# Shaping a nanobody against bacterial ribosomal protein bL21

How does a binder grip a surface where hydrophobic side chains, hydroxyl groups, charges and exposed backbone lie side by side? Covering the greasy parts is favorable, but each polar group buried along with them loses its water and needs a new partner. That is the problem posed by this site of strands and loops on bL21, a protein of the bacterial large ribosomal subunit.

Target sequence: MYAVVVTGGKQYKVAEGDILFVEKLTADVDSTVELDNVLLVGKDNGETVVGKPMVEGAKVTAKVLAQGKAKKVVVFKYKPKKDYRKKQGHRQPYTKIQIEKINA

Starting nanobody: QVQLQESGGGLVQAGGSLRLSCAASGSTLIIYDMGWYRQAPGKEREFVAAINIGGIRAYRDSVKGRFTISRDNAKNTVYLQMNSLKPEDTAVYYCAAEFRIYDDYPQYWGQGTQVTVSS

In silico complex, binder last:
Amino acid sequence: MYAVVVTGGKQYKVAEGDILFVEKLTADVDSTVELDNVLLVGKDNGETVVGKPMVEGAKVTAKVLAQGKAKKVVVFKYKPKKDYRKKQGHRQPYTKIQIEKINA
Amino acid sequence: QVQLQESGGGLVQAGGSLRLSCAASGSTLIIYDMGWYRQAPGKEREFVAAINIGGIRAYRDSVKGRFTISRDNAKNTVYLQMNSLKPEDTAVYYCAAEFRIYDDYPQYWGQGTQVTVSS
């Protein structure tokens, strides 16, 4: 079974166990995540449920695995110096989630 | 200056309901993430619920099915509908919001609103 969900203006095809990186969501690790914007559900019997625009009553649940930010380290090209601790990072936070269940 | 103002707290009997509100004012910035935390006396602050700009909602497992988070973009307000309240839900509830300013994601907190659930 799979679903197509919309979040952050993007569509994702997801199945149970899939890992996604989504727009930051302030939540503790192991919190339950709900994705309610389901466009389509592909069932194991080959049936497809298509939303107009969303599949009513459909829900995808996930768990928060981690919170993160990308960051970038300033790298100096010469080897005599090792003492640099400059924070120069990408400040684009994300939330890592794992799909648990597709309820259609 | 961004300000968050909580309201809707109070005293309620077990099994009752409350609706908390958090209004953001003084900002034209995009609110990326809003949520609720709570803290009981002598305990650590804990996550309750959040909703991000993409509409994804998250809940602490102990409130899932009883609490619903929603937002009204026209009013820059987030709501927490709390149903089937239990004495263990007693706490000060804090609203938090994360904004986006270029590469920065500053986070702001409200002052808190007391929720007391009597048995």
């Amino acid at each position: 079974m799979y679903a197509v969900v919309v979040t952050g203006g993007k569509q994702y095809k997801v199945a149970e166990g899939d890992i996604l990186f989504v727009e930051k969501l302030t939540a503790d690790v192991d919190s339950t995540v709900e994705l309610d914007n389901v466009l389509l559900v592909g069932k194991d019997n080959g049936e497809t449920v298509v939303g107009k625009p969303m599949v009513e009553g459909a829900k995808v649940t996930a768990k928060v695995l981690a919170q993160g930010k990308a960051k970038k380290v300033v790298v100096f090209k010469y080897k005599p110096k090792k003492d640099y601790r400059k924070k120069q990072g990408h400040r684009q936070p994300y939330t890592k989630i794992q799909i648990e269940k597709i309820n259609a | 200056q961004v300000q968050l103002q909580e309201s809707g707290g109070g005293l309620v009997q077990a099994g009752g309901s409350l609706r908390l509100s958090c209004a953001a004012s003084g900002s034209t910035l995009i609110i990326y993430d809003m949520g609720w935390y709570r803290q009981a006396p002598g305990k650590e602050r804990e996550f309750v619920a959040a909703i991000n700009i993409g509409g994804i909602r998250a809940y602490r497992d102990s409130v899932k099915g009883r609490f619903t988070i929603s937002r009204d973009n026209a009013k820059n307000t987030v709501y927490l509908q709390m149903n089937s309240l239990k004495p263990e839900d007693t706490a000060v509830y804090y609203c938090a919001a994360e904004f986006r300013i270029y590469d920065d994601y500053p986070q702001y907190w409200g002052q808190g609103t007391q929720v007391t659930v009597s048995s």

Every structure and binding outcome here is a computer prediction, not a measurement. Each design changes the best sequence so far, called the template. Numbering runs sequentially along each chain, with no antibody scheme, and residues belong to the nanobody unless marked as the target's.

## 1. I56T/A58V

What is your call on I56T/A58V: keep, cut or indifferent? Cut; predicted binding worsens. In the template's CDR2, I56 nestles against target T7, V22, L25 and L35, while A58 touches target L25. The variant has no reliable pose, so we cannot tell whether the more polar threonine or the bulkier valine is responsible.

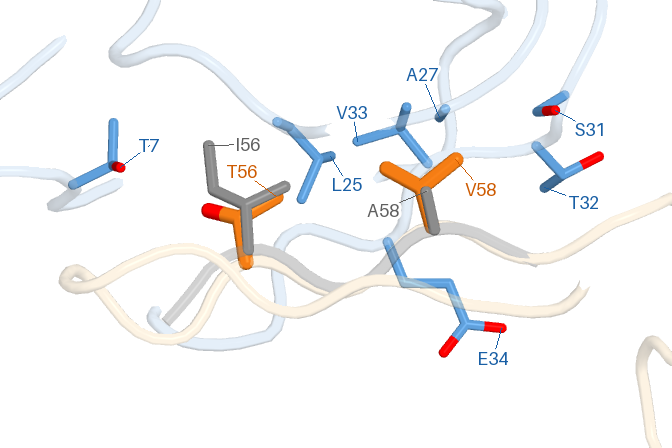
I56T/A58V laid onto the template's pose, with old side chains gray, new ones orange and target residues, including T7, L25 and V33, blue. Dashes in these pictures mark polar contacts in a single prediction; the text follows the consensus of the predictions, so the two can differ.

## 2. D33Y/R57H

Which should bind more tightly, D33Y/R57H or the template? The template, by prediction. D33 in CDR1 hydrogen-bonds to target T26. R57 in CDR2 pairs backbones with target E34 and forms a salt bridge with target D36. Replacing both charged side chains plausibly weakens these attachments, and no convincing pose emerges.

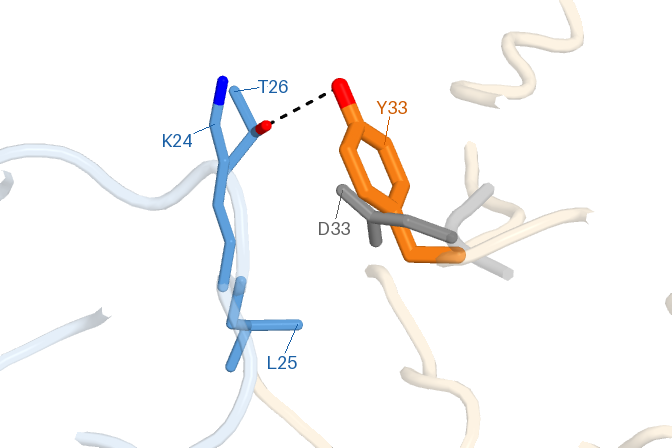
D33Y beside target K24, L25 and T26.

## 3. N52T/G54D/D104G

Is N52T/G54D/D104G tolerated without loss of affinity? No, predicted affinity falls. In CDR2, N52 hydrogen-bonds to the backbone of target E23, and G54 grazes target T7 and G8. D104 in CDR3 has no lasting contact. Threonine may not reach as asparagine does, but the variant's placement is uncertain and no change is isolated.

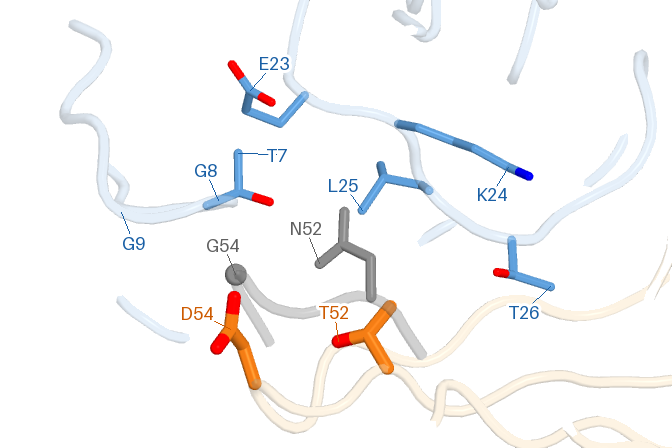
N52T/G54D near target T7, G8, E23 and L25.

## 4. D33I

A basic question: what does D33I do to affinity? It reduces predicted affinity, leaving no dependable pose. D33 rests against target L25 and T26 and hydrogen-bonds to both the side chain and backbone of the latter. Isoleucine's side chain can pack but cannot hydrogen-bond, which suggests that polarity matters here.

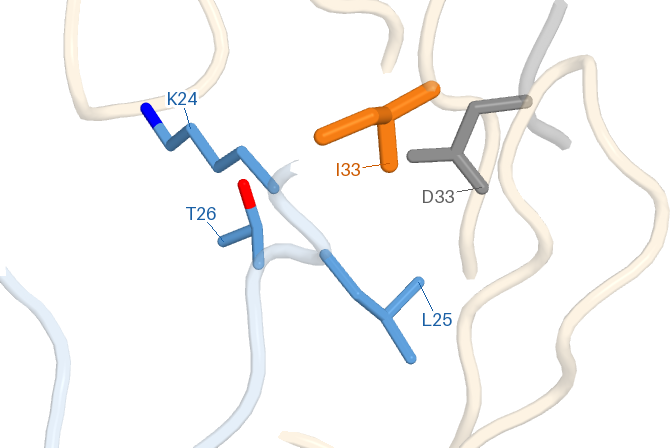
D33I with target K24, L25 and T26.

## 5. A50Q/E98W

Does A50Q/E98W compromise binding relative to the template? Yes, modelled binding suffers. A50 in CDR2 only brushes target L25 and T26, while E98 in CDR3 forms a salt bridge with target K24. Tryptophan gives up that charge pair and glutamine may crowd its neighbors, though there is no trustworthy pose to check.

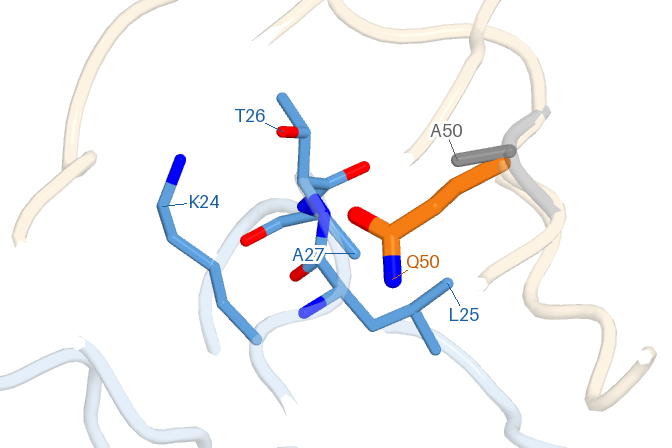
A50Q overlaid on the template's pose, near target L25, T26 and A27.

## 6. I56R/A58Q/Y105W

Would you keep I56R/A58Q/Y105W, cut it or shrug? Cut it; computed binding worsens. Two long polar side chains replace hydrophobic ones beside target L25, and a larger ring replaces CDR3's Y105, which lies against target Q92 and P93. Crowding or burial of charge could explain why the variant finds no clear position.

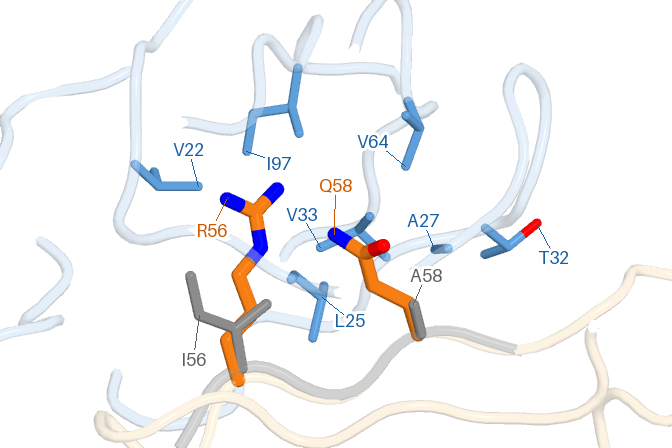
I56R/A58Q placed on the template's pose, among target V22, L25 and V33.

## 7. G54L/R57Y/D104Q

Compare G54L/R57Y/D104Q with the template: which holds the target more tightly? The prediction favors the template. Tyrosine cannot reproduce R57's salt bridge to target D36, and leucine adds bulk where glycine skims target T7 and G8. D104 has no steady contact to lose. With the new pose unresolved, the blame stays undivided.

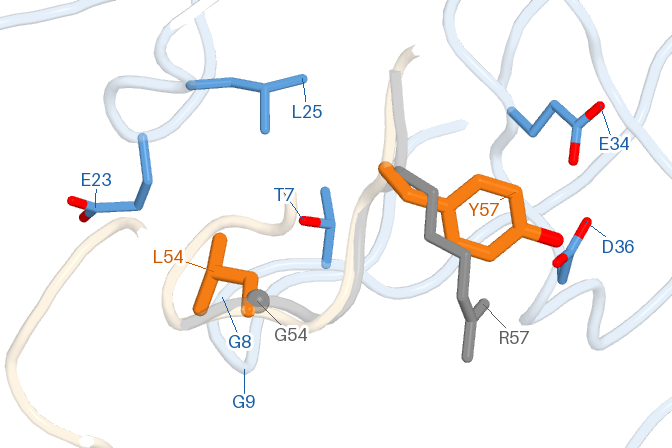
G54L/R57Y overlaid on the template's pose, with target T7, G8, E34 and D36.

## 8. D33T/R57H

Can the nanobody take D33T/R57H without losing affinity? No, it is predicted to lose some, and its pose is uncertain. Threonine keeps position 33 polar beside target T26 but drops the charge. Histidine, shorter than arginine and mostly neutral, is probably a poorer partner for target D36.

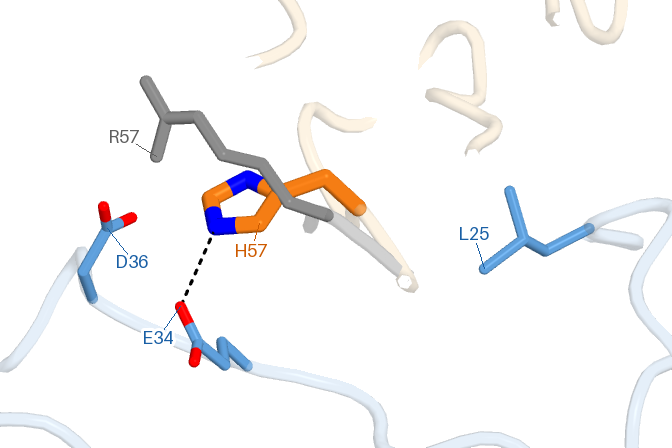
R57H near target L25, E34 and D36.

## 9. A50N

What does A50N alone do to affinity? It raises predicted affinity greatly, and this design becomes the template. Where alanine hardly reaches the target, asparagine sits against target T26, suggesting that a modest extension fills a gap. Elsewhere, R100 in CDR3 gains a salt bridge to target E23.

The gain comes despite losses: D33 and N52 give up their bonds to target backbone, and framework Y37 leaves target T26.

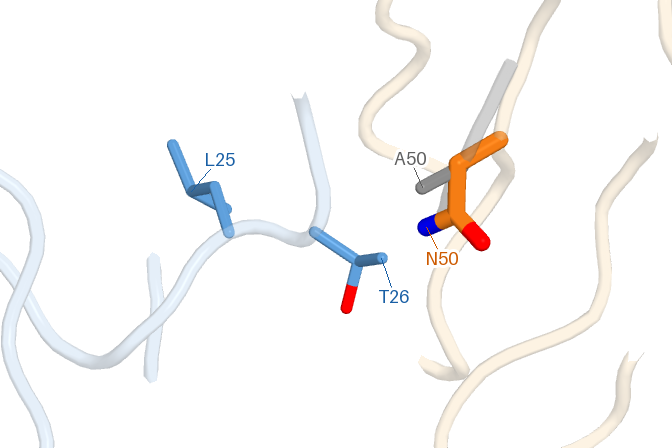
A50N beside target L25 and T26.

## 10. R57F/Y59M/Y105W

Does R57F/Y59M/Y105W harm binding? Yes, predicted binding drops sharply, with no credible pose. R57 and Y59 pair their backbones with target E34 and T32, like a neighboring strand. Their side chains may support that pairing, since R57 also bridges to target D36 and Y59 leans on target E34. Replacing Y105, which touches target P93, could also contribute.

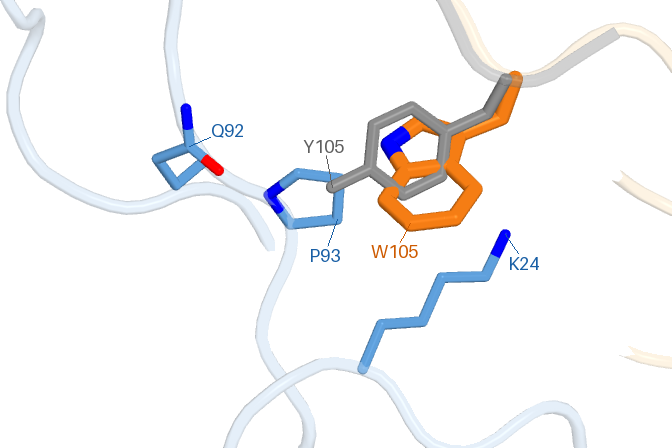
Y105W laid onto the template's pose, near target K24, Q92 and P93.

## 11. R57Y/E98D/R100I

Keep, cut or indifferent on R57Y/E98D/R100I? Cut; modelled binding is far worse. The original residues form salt bridges with target D36, K24 and E23, respectively. Both arginines disappear and the acid shortens, so poorer charge matching is a likely cause, although no firm pose confirms it.

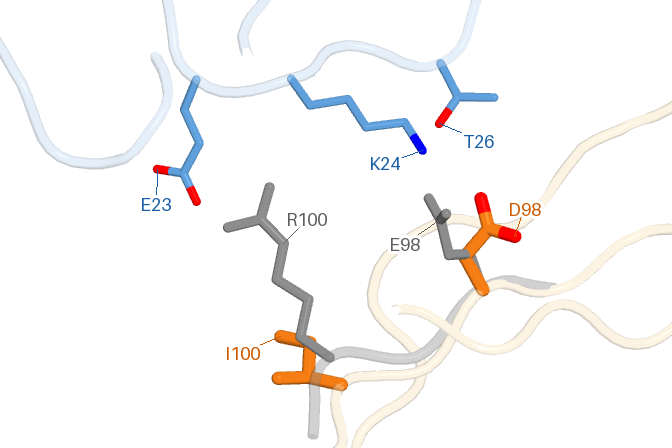
E98D/R100I placed on the template's pose, with target E23, K24 and T26.

## 12. G54D/A58V

Set G54D/A58V beside the template: which binds more tightly? The variant is predicted to, and both changes carry forward. Position 54 goes from grazing target N37 to making a backbone hydrogen bond with it. Valine keeps alanine's current contact with target V33 and also reaches target A27, plausibly filling hydrophobic space, while I56 leaves target L25.

Each change appeared earlier in a losing combination, so a poor design need not condemn all its parts.

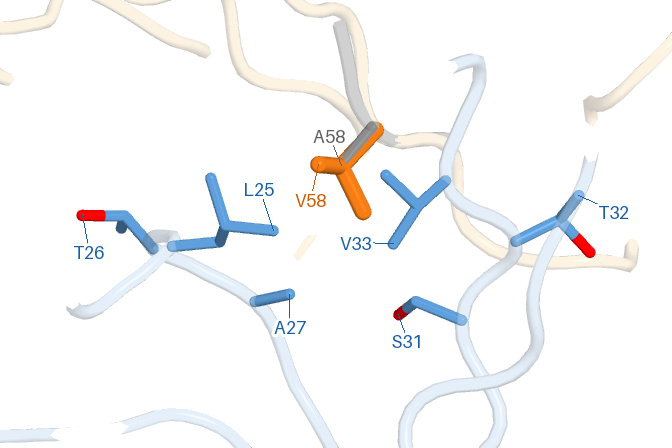
A58V among target L25, A27, S31 and V33.

## 13. I56T/Q107R

Is I56T/Q107R tolerated with affinity intact? No, the predicted loss is large. I56 lies against target T7 and L35; threonine hydrogen-bonds to target T7 and touches target L25 and L35. Position 107 in CDR3 makes no stable contact before or after.

D54 gains contacts along target T7 to G9, but D33 loses its bond to target T26, and framework F47 and D61 release target S31 and T32. One part of the interface seems to tighten at another's expense.

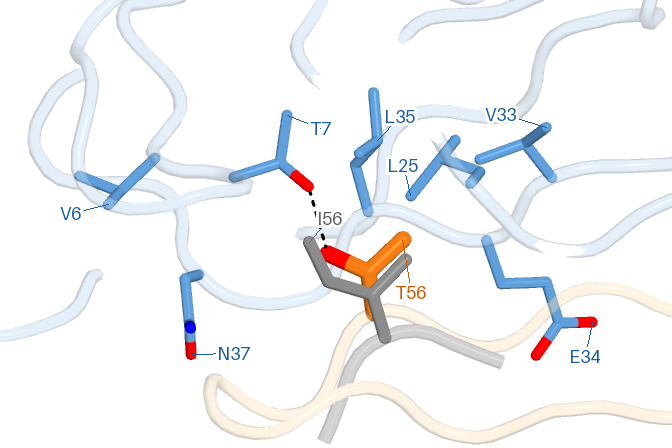
I56T with target T7, L25 and L35.

## 14. I56T/E98L/Q107R

What happens to affinity with I56T/E98L/Q107R? Computed affinity falls steeply. T56 again bonds to target T7, R107 stays unengaged, and the same D33, F47 and D61 contacts vanish. Leucine also trades E98's salt bridge with target K24 for a faint touch on target T26, though the previous design fares badly even without that trade.

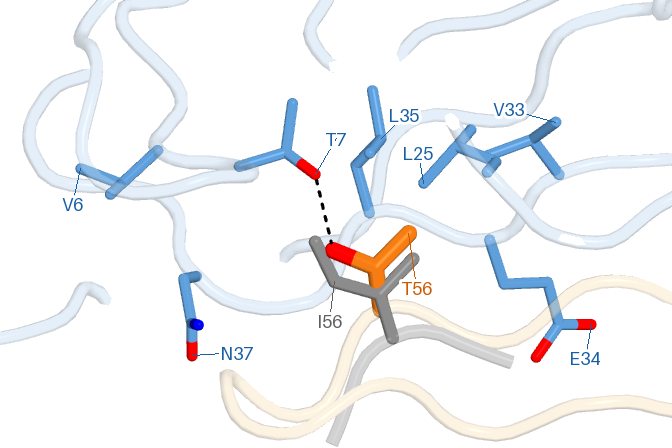
I56T amid target V6, T7, L25 and L35.

## 15. I56T/F99Y

Does I56T/F99Y compromise binding? Yes, severely, according to the prediction. Neither ring at CDR3 position 99 holds on to the target. T56 bonds to target T7 and rests on target L25 instead of L35. The pose shifts, and the D33, F47 and D61 contacts are lost again, suggesting that the new hydrogen bond cannot pay for them.

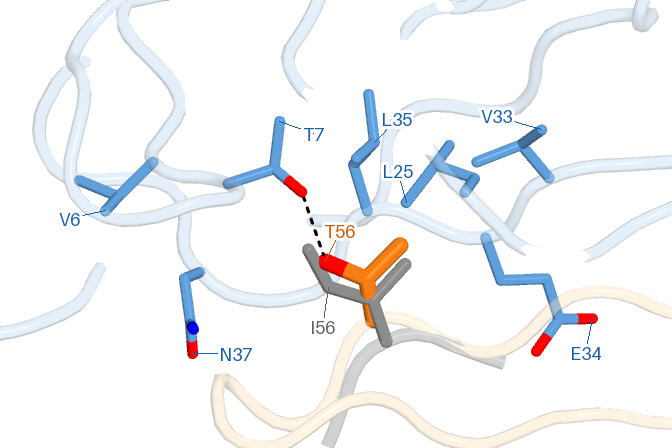
I56T near target T7, L25, V33 and L35.

## 16. D33Q/R100F

What is your verdict on D33Q/R100F: keep, cut or neither? Cut; expected binding is much weaker. Glutamine retains the bond to target T26 and adds bonds to the backbone of target K24 and T26. Phenylalanine loses R100's current bond to the backbone of target K24, and Y105 also leaves that lysine. The CDR3 losses may outweigh the gains, but the two changes cannot be separated.

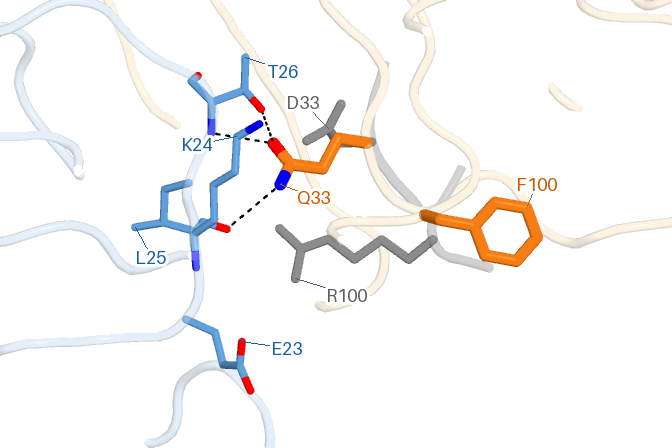
D33Q/R100F beside target E23, K24, L25 and T26.

## 17. I56L

Which is the tighter binder, I56L or the template? The template, by a wide predicted margin. Leucine keeps the contact with target L35 and exchanges target T7 for L25 and V33. The side chains are isomers, so shape may matter, perhaps through isoleucine's branch next to the backbone. The contacts alone do not explain so large a drop.

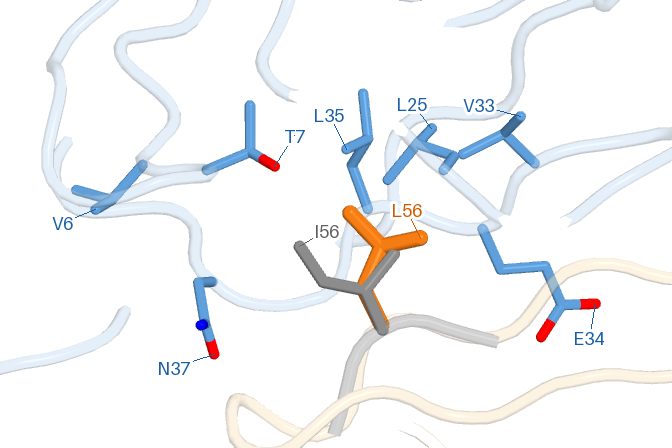
I56L among target T7, L25, V33 and L35.

## 18. I56T/I101T/Q107R

Is I56T/I101T/Q107R tolerated without loss of affinity? Yes, and predicted affinity even improves, so all three changes enter the template. T56 bonds to target T7 and touches target L25 and L35, and this time D33 and D61 keep their hydrogen bonds. Y32 in CDR1 gains target G8 and K24, and N52 bonds to target T7. F47, D54 and R100 each give up a contact, and R107 sits near the like charge of target K24.

Only I101T separates this design from design 13, so it accounts for the rescue in this setting. Yet CDR3 position 101 has no steady target contact in either form. An indirect effect on loop shape is possible, but the contacts do not show how.

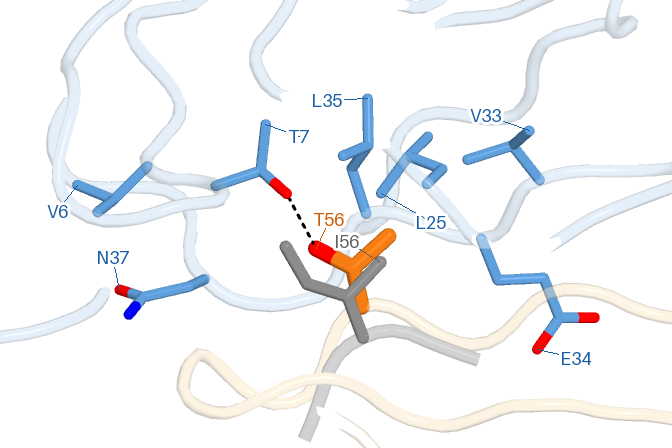
I56T with target V6, T7, L25 and L35.

## 19. D54Y/V58Y

Put simply, what does D54Y/V58Y do to affinity? It greatly reduces predicted affinity, and no reliable pose remains. D54 now lies against target V6 and T7 and bonds to the backbone of target G8 and G9, while V58 fits against target A27 and V33. Tyrosine is probably too large for one or both places.

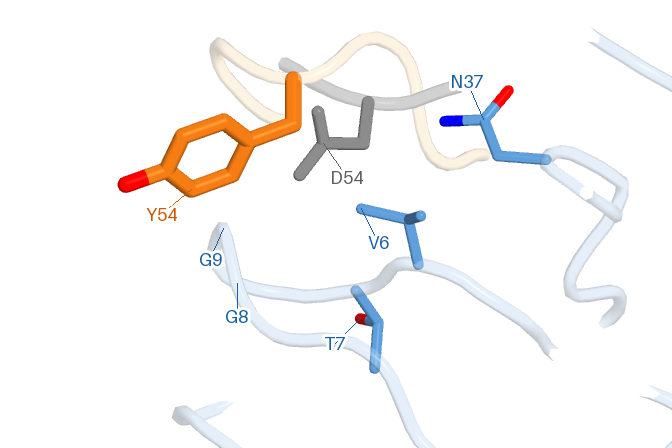
D54Y near target V6, T7, G8 and G9.

## The resulting nanobody

The best design is design 18, which carries A50N/G54D/I56T/A58V/I101T/Q107R. It is predicted to bind far better than the starting nanobody, with a confidently modelled interface.

Final sequence: QVQLQESGGGLVQAGGSLRLSCAASGSTLIIYDMGWYRQAPGKEREFVANINIDGTRVYRDSVKGRFTISRDNAKNTVYLQMNSLKPEDTAVYYCAAEFRTYDDYPRYWGQGTQVTVSS

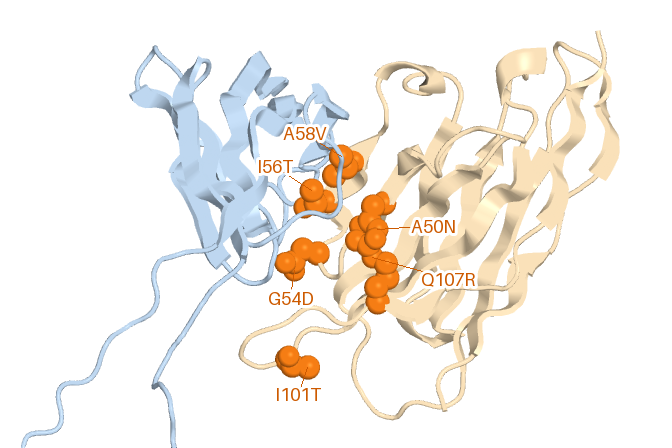
The whole final complex, with the target pale blue, the nanobody pale orange and side chains that differ from the start as orange spheres.

## What does this target want?

The predictions favor a CDR2 that runs along the target's strand, with R57 and Y59 pairing backbones with target E34 and T32. Around that pairing they favor compact side chains: N50 against target T26, D54 at the backbone of target G8 and G9, and hydrophobic V58 against target A27 and V33. Of these changes, only A50N earns its credit alone. Position 56 takes isoleucine, or threonine when accompanied by I101T/Q107R.

The favored design also answers the target's polar groups. D33 hydrogen-bonds to target T26, R57 meets target E34 and D36, D61 meets target K63, E98 meets target K24, and R100 meets target E23.

The predictions argue against isoleucine at 33 and leucine at 56. Less directly, because the changes come in groups, they discourage bulky residues at 54 and 58 and the replacement of R57, E98 or R100. They also reward judging a change in context, since a residue with no steady target contact can reverse the result.